Student: An arginine on a loop of our target, a bacterial YkgJ family cysteine cluster protein, meets a minibinder through both salt bridges and backbone hydrogen bonds.

The target is: MIPYNFSSLIQLYENMDRSYDRVADRYNFHCDGCSDNCCTSLFFHHTFIEKAYLIQGFLQMTSTLRKEIQDKAADYVRQTFAHDKAGQPLKLMCPLNHKGRCTLYIYRPMICRLHGLPHELHPPGRRVIRGPGCDAGQFATRDYIPFDRTPFYTQMAALEQQFKKQQNRTGRIRETIAQMLLDPGN

The starting binder is: QELDEDEIEIIQIGLGLVKLNGENPEELQKKMSPKEIIEKYPIDYVFMEDEEVEKLKEIYKEMMK

The predicted pose of the binder on its target:
Amino acid sequence: MIPYNFSSLIQLYENMDRSYDRVADRYNFHCDGCSDNCCTSLFFHHTFIEKAYLIQGFLQMTSTLRKEIQDKAADYVRQTFAHDKAGQPLKLMCPLNHKGRCTLYIYRPMICRLHGLPHELHPPGRRVIRGPGCDAGQFATRDYIPFDRTPFYTQMAALEQQFKKQQNRTGRIRETIAQMLLDPGN
Amino acid sequence: QELDEDEIEIIQIGLGLVKLNGENPEELQKKMSPKEIIEKYPIDYVFMEDEEVEKLKEIYKEMMK
């Protein structure tokens, strides 16, 4: 990887966290202990820039811890593949979770920061997409507090375009955290 | 010539991408045809699924014949 300054991505992540926390506080919602949290949800990540930042954090770990996490990641991939064939409900712990804590917390991709609240998204040229938030929040009985993901997706898309150009990278990515950790040089 | 629903959708996505890139879609529509806009702003939005991107590329090819 060509050396890259992640300051714009870090600022965008901080903006996501602040916006999330403001809305979560209005609901009196706390994500800790929620069974439908980012650590147990099957998420696909769509940008090389998010992967690169996560891998920067991962490579700072000891080789022993990296091996342990990669073994969990291999098991995660194996189980998600088996689930697709069997059609079973999937509830798997993220390979980065250690005793209830994310071992790469400050390096979390976008969806890990935004998950859990009722929200809206206005994709370019498309109808609004709405999500209900996690079940533990009991949001169906609450008045909706606007949480618009659109500015975050817009800014992330712009950062991804710049990152790919600077890295001389083409193509598309759609990976779980487990997949990203098993191929850190990609 | 009248545009079908798929062609209208591809144009709306293209105009959304113009706005994403910081340009004014209304001003651009005064200067450029729908085909020129889509050609300049290829349909490759990072958060679209690959199947949808491939479908839209096929619509684009038919539109540009």

How are edits judged?

Tutor: Structures and outcomes alike are computed predictions, with nothing measured in a lab. Each design is compared with the template, the best so far. Edited residues are the binder's, and their partners, like that arginine, R172, are the target's.

Student: What about G16L, Y45L and F47I? G16 grazes P124 and G125, while Y45 rests on P124 and makes a backbone hydrogen bond to R172. F47, on helix 3, nestles among the target's H46, T47, M110, Y153, M156 and A157.

Tutor: Predicted binding is far weaker, with no reliable placement of the binder. Isoleucine may fill that largely nonpolar pocket poorly, but the edits' effects can't be separated.

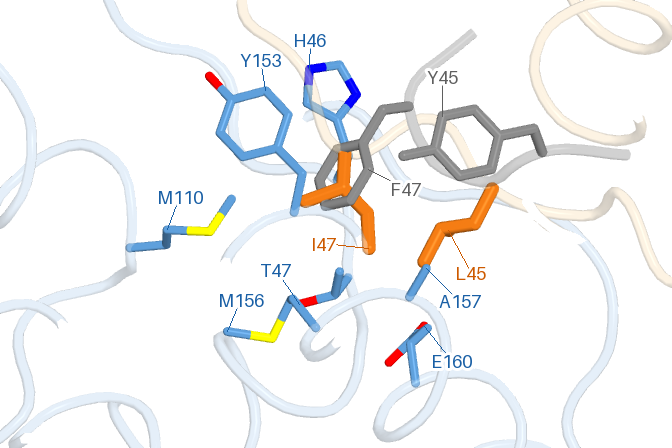
F47I and Y45L, old side chains gray and new orange, with target residues including M110 and Y153 in blue. Here and below, any dashes link polar atoms that lie close in one sampled model; the discussion ignores those that don't recur across predictions.

Student: And Q12E with V46Y? Q12, on helix 1, touches G125, and V46 sits against A157.

Tutor: The pair greatly weakens predicted binding and leaves the complex uncertain. Tyrosine could be too bulky against the target helix, or the added charge could be unwelcome.

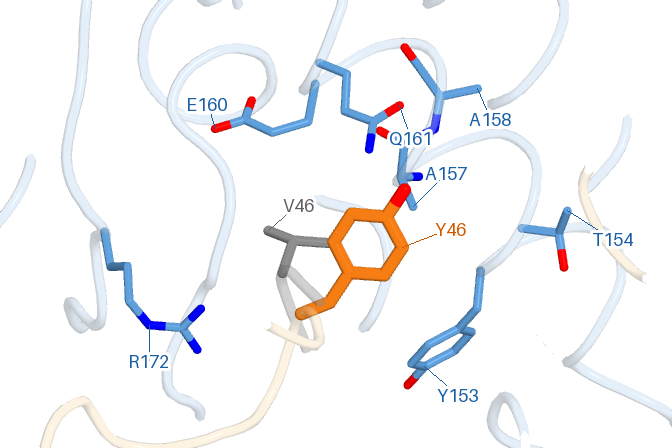
V46Y overlaid on the template's pose, near target A157, E160 and Q161.

Student: How do Y45E, D50Y and V53E fare? Y45 touches P124 and R172; on helix 4, D50 forms a salt bridge with R172, which V53 brushes.

Tutor: Expected binding is much weaker, and no dependable arrangement emerges. Losing D50's charge pairing is one plausible cause, which the new glutamates apparently don't offset.

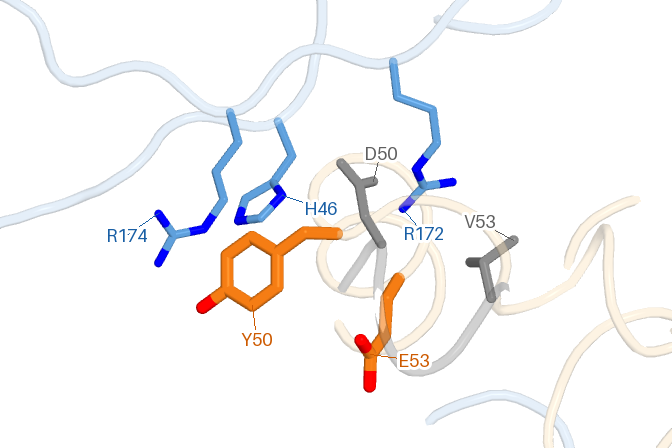
D50Y and V53E overlaid on the template's pose, near target R172 and R174.

Student: What of E52Q and L56Y, also on helix 4? E52 pairs with R126, and L56 only skims it.

Tutor: Predicted binding is far weaker here, with no trustworthy contacts to inspect. Glutamine keeps glutamate's shape without its charge, so the salt bridge may matter, though tyrosine's bulk could too.

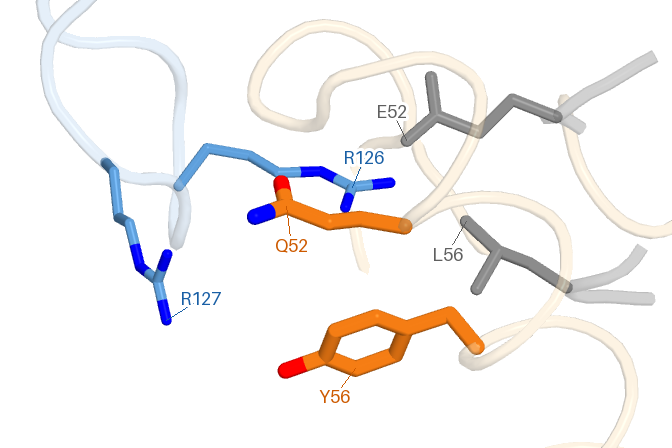
E52Q and L56Y overlaid on the template's pose, beside target R126 and R127.

Student: Take E49R, D50N and E52D. The original acids form salt bridges with R174, R172 and R126, respectively.

Tutor: Modelled binding weakens sharply, and the binder's position is unresolved. Reversing one charge, removing another and shortening the remaining acid probably spoils the match to these arginines.

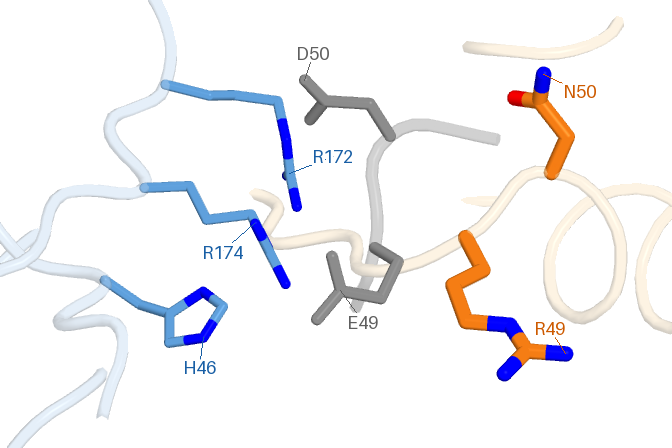
E49R and D50N overlaid on the template's pose, near target R172 and R174.

Student: What about D4N and Y45F? D4, in a loop, has no lasting partner, while Y45 meets P124 and R172.

Tutor: Predicted binding is far stronger, and both edits enter the template. N4 rests on T170, and F45 keeps the backbone bond while lying against R172 instead of P124. The binder's E5 gains a hydrogen bond to T170, and its D6 and E7 gain salt bridges to K164 and K165. Removing a charge may help this acidic stretch settle, but neither edit is tested alone.

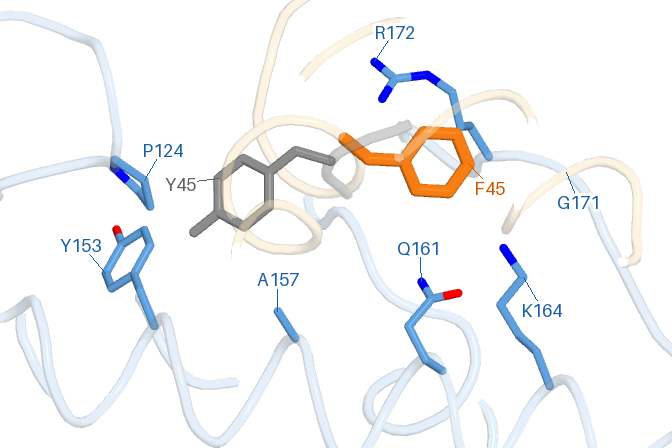
Y45F with target residues including P124 and R172.

Student: And E7K, F45M and F47W? E7 pairs with K165, F45 lies against R172, and F47 contacts the target's H46, M110, Y153 and M156.

Tutor: Against the new template, predicted binding is much weaker, without a credible docking arrangement. Lysine may repel K165, and tryptophan may overfill the pocket.

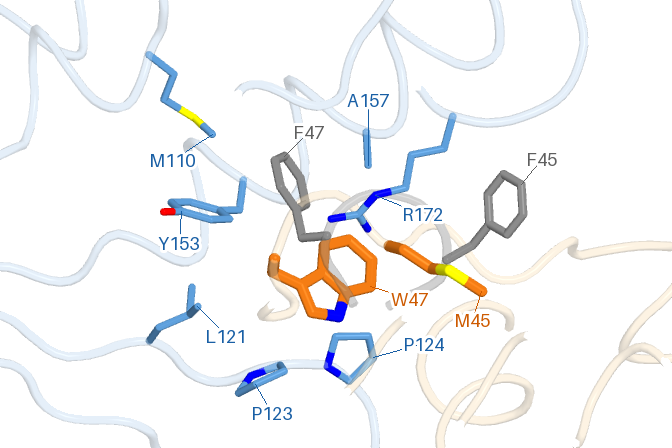
F47W and F45M with target M110, Y153 and R172.

Student: How about Y41I and D44Y, on helix 3? Y41 leans on P124, and D44 forms a salt bridge with R126.

Tutor: Predicted binding is weaker, so the template stays. I41 has no stable contact, while Y44 touches P124 and R126 and hydrogen bonds to P124's backbone. The binder's E52 gains a bridge to R126, but its K40 leaves P124 and its M48 leaves R126. The gains seemingly don't repay the losses.

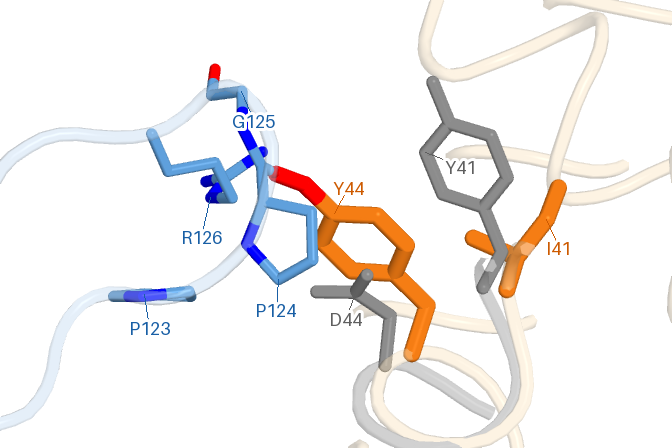
D44Y and Y41I beside target P124, G125 and R126.

Student: What happens with Q29A, I43M and F45Y? Q29, on helix 2, lacks a steady partner, I43 touches P124 and Y153, and F45 meets R172.

Tutor: Computed binding is stronger, making this design the template. M43 keeps those contacts and adds L121, P123 and T154, and the binder's I10 reaches Q161. A29 remains unengaged, and Y45 meets R172 as F45 does. Flexible methionine fitting between the target's loop and helix is a likely explanation, though it isn't isolated.

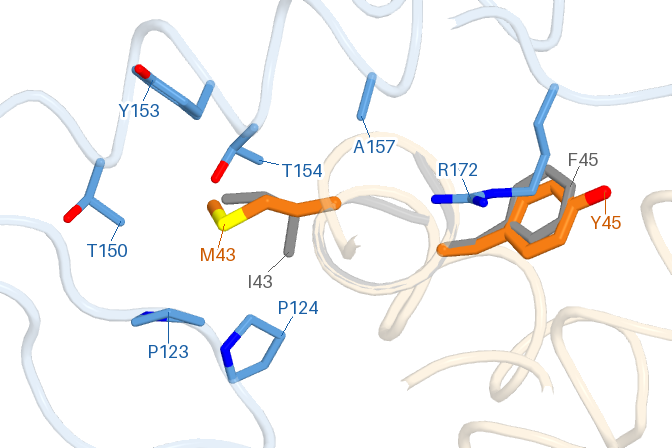
I43M and F45Y with target P123, P124, Y153, T154 and R172.

Student: Consider E5D, K40R and E49K. E5 touches T170, K40 touches P124, and E49, in a loop, pairs with R174.

Tutor: They give far weaker predicted binding and no clear placement. Two edits preserve charge, so suspicion falls on lysine facing the positive R174.

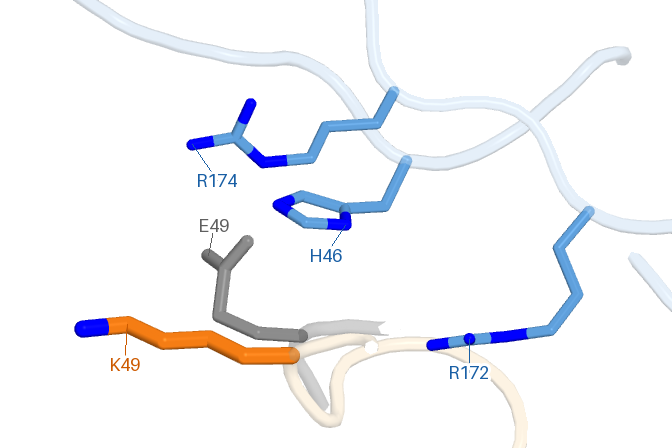
E49K near target H46, R172 and R174.

Student: And D6T, Y45R and F47R? D6 pairs with K164, touches T170 and hydrogen bonds to G171's backbone. Y45 lies along R172, and F47 occupies the pocket.

Tutor: Binding is predicted to be much weaker, with the geometry in doubt. Burying arginine in that pocket is probably costly, as may be losing D6's charge.

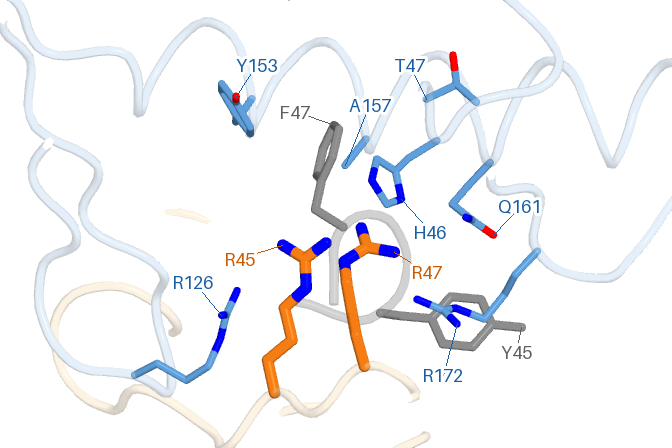
F47R and Y45R overlaid on the template's pose, near target Y153, A157 and R172.

Student: What of K40M, Y45R and V46K? K40 meets P124, Y45 meets R172, and V46 tucks against the target's H46, A157 and E160.

Tutor: Modelled binding becomes far weaker, and no convincing complex appears. R45 might repel R172, and lysine may fit valine's snug spot badly despite the nearby E160.

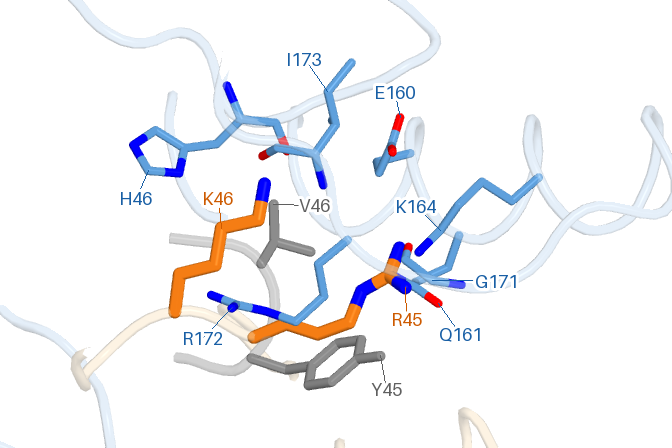
V46K and Y45R overlaid on the template's pose, near target H46, E160 and R172.

Student: How do L17F, D44P and F47M do? L17, on helix 1, touches G125. D44 touches P124, bonds to G125's backbone and pairs with R126, and F47 sits in the pocket.

Tutor: Much weaker binding is predicted, with no settled orientation. Proline removes the charge and may distort helix 3, while methionine lacks phenylalanine's flat ring.

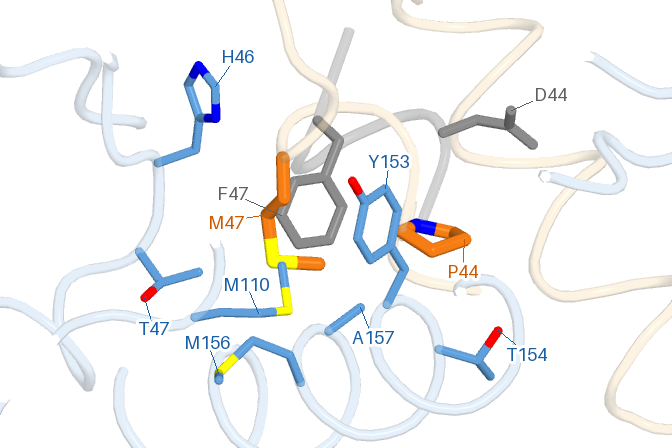
F47M and D44P with target M110, Y153 and M156.

Student: And L17F with K40M and F47H? The old residues contact G125, P124 and the pocket, respectively.

Tutor: Expected binding is far weaker, and the interface is undefined. Histidine is aromatic but perhaps too polar here, although the other edits may contribute.

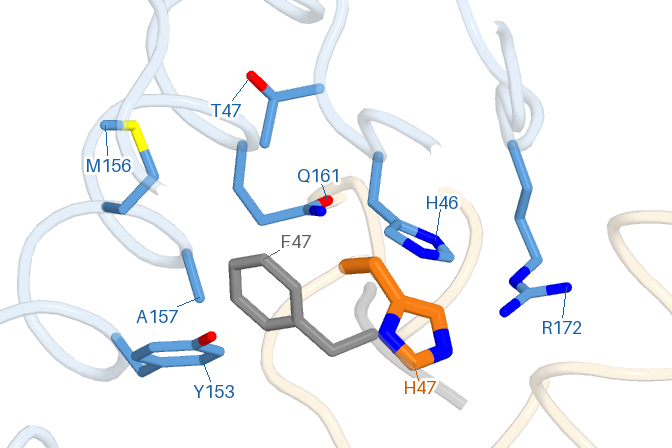
F47H overlaid on the template's pose, near target H46, Y153 and M156.

Student: What about L17F with D50P? L17 rests on G125, and D50 pairs with R172.

Tutor: Predicted binding weakens greatly, leaving no reliable pose. Proline cannot keep the salt bridge and constrains the backbone, and phenylalanine may crowd the target loop.

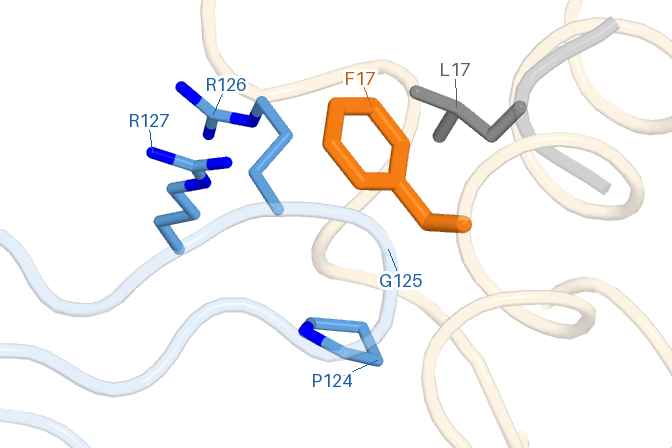
L17F overlaid on the template's pose, beside target P124, G125 and R126.

Student: Which design comes out best overall?

Tutor: The one carrying D4N, Q29A and I43M, with position 45 back to tyrosine. Its interface is confidently modelled, and its predicted binding is far stronger than the start's.

Its sequence is: QELNEDEIEIIQIGLGLVKLNGENPEELAKKMSPKEIIEKYPMDYVFMEDEEVEKLKEIYKEMMK

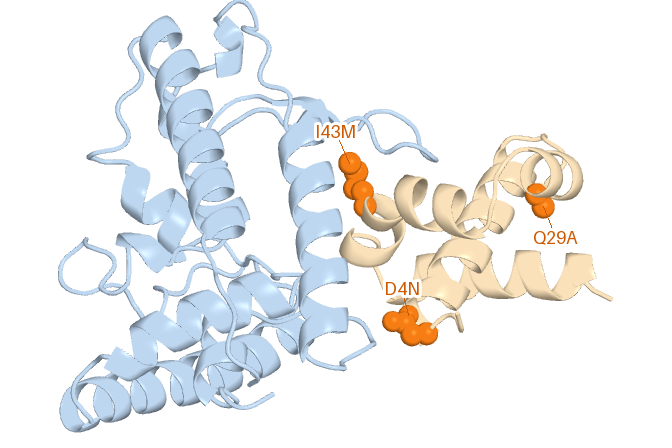
The final complex, target pale blue and binder pale orange, with side chains that differ from the start as orange spheres.

Student: So what does this target want from a binder?

Tutor: The predictions favor a nonpolar center on helix 3: phenylalanine at 47 in the pocket by M110 and Y153, compact valine at 46, methionine at 43, and tyrosine or phenylalanine at 45 against R172. Around it they favor acids facing the target's positive residues, with D44 at R126, E49 at R174, D50 at R172, and D6 and E7 at K164 and K165, plus neutral asparagine at 4 by T170. Because edits come in groups, each preference is an inference. The predictions argue against replacing F47, enlarging V46, charging position 45, reversing those acids, or putting proline at 44 or 50.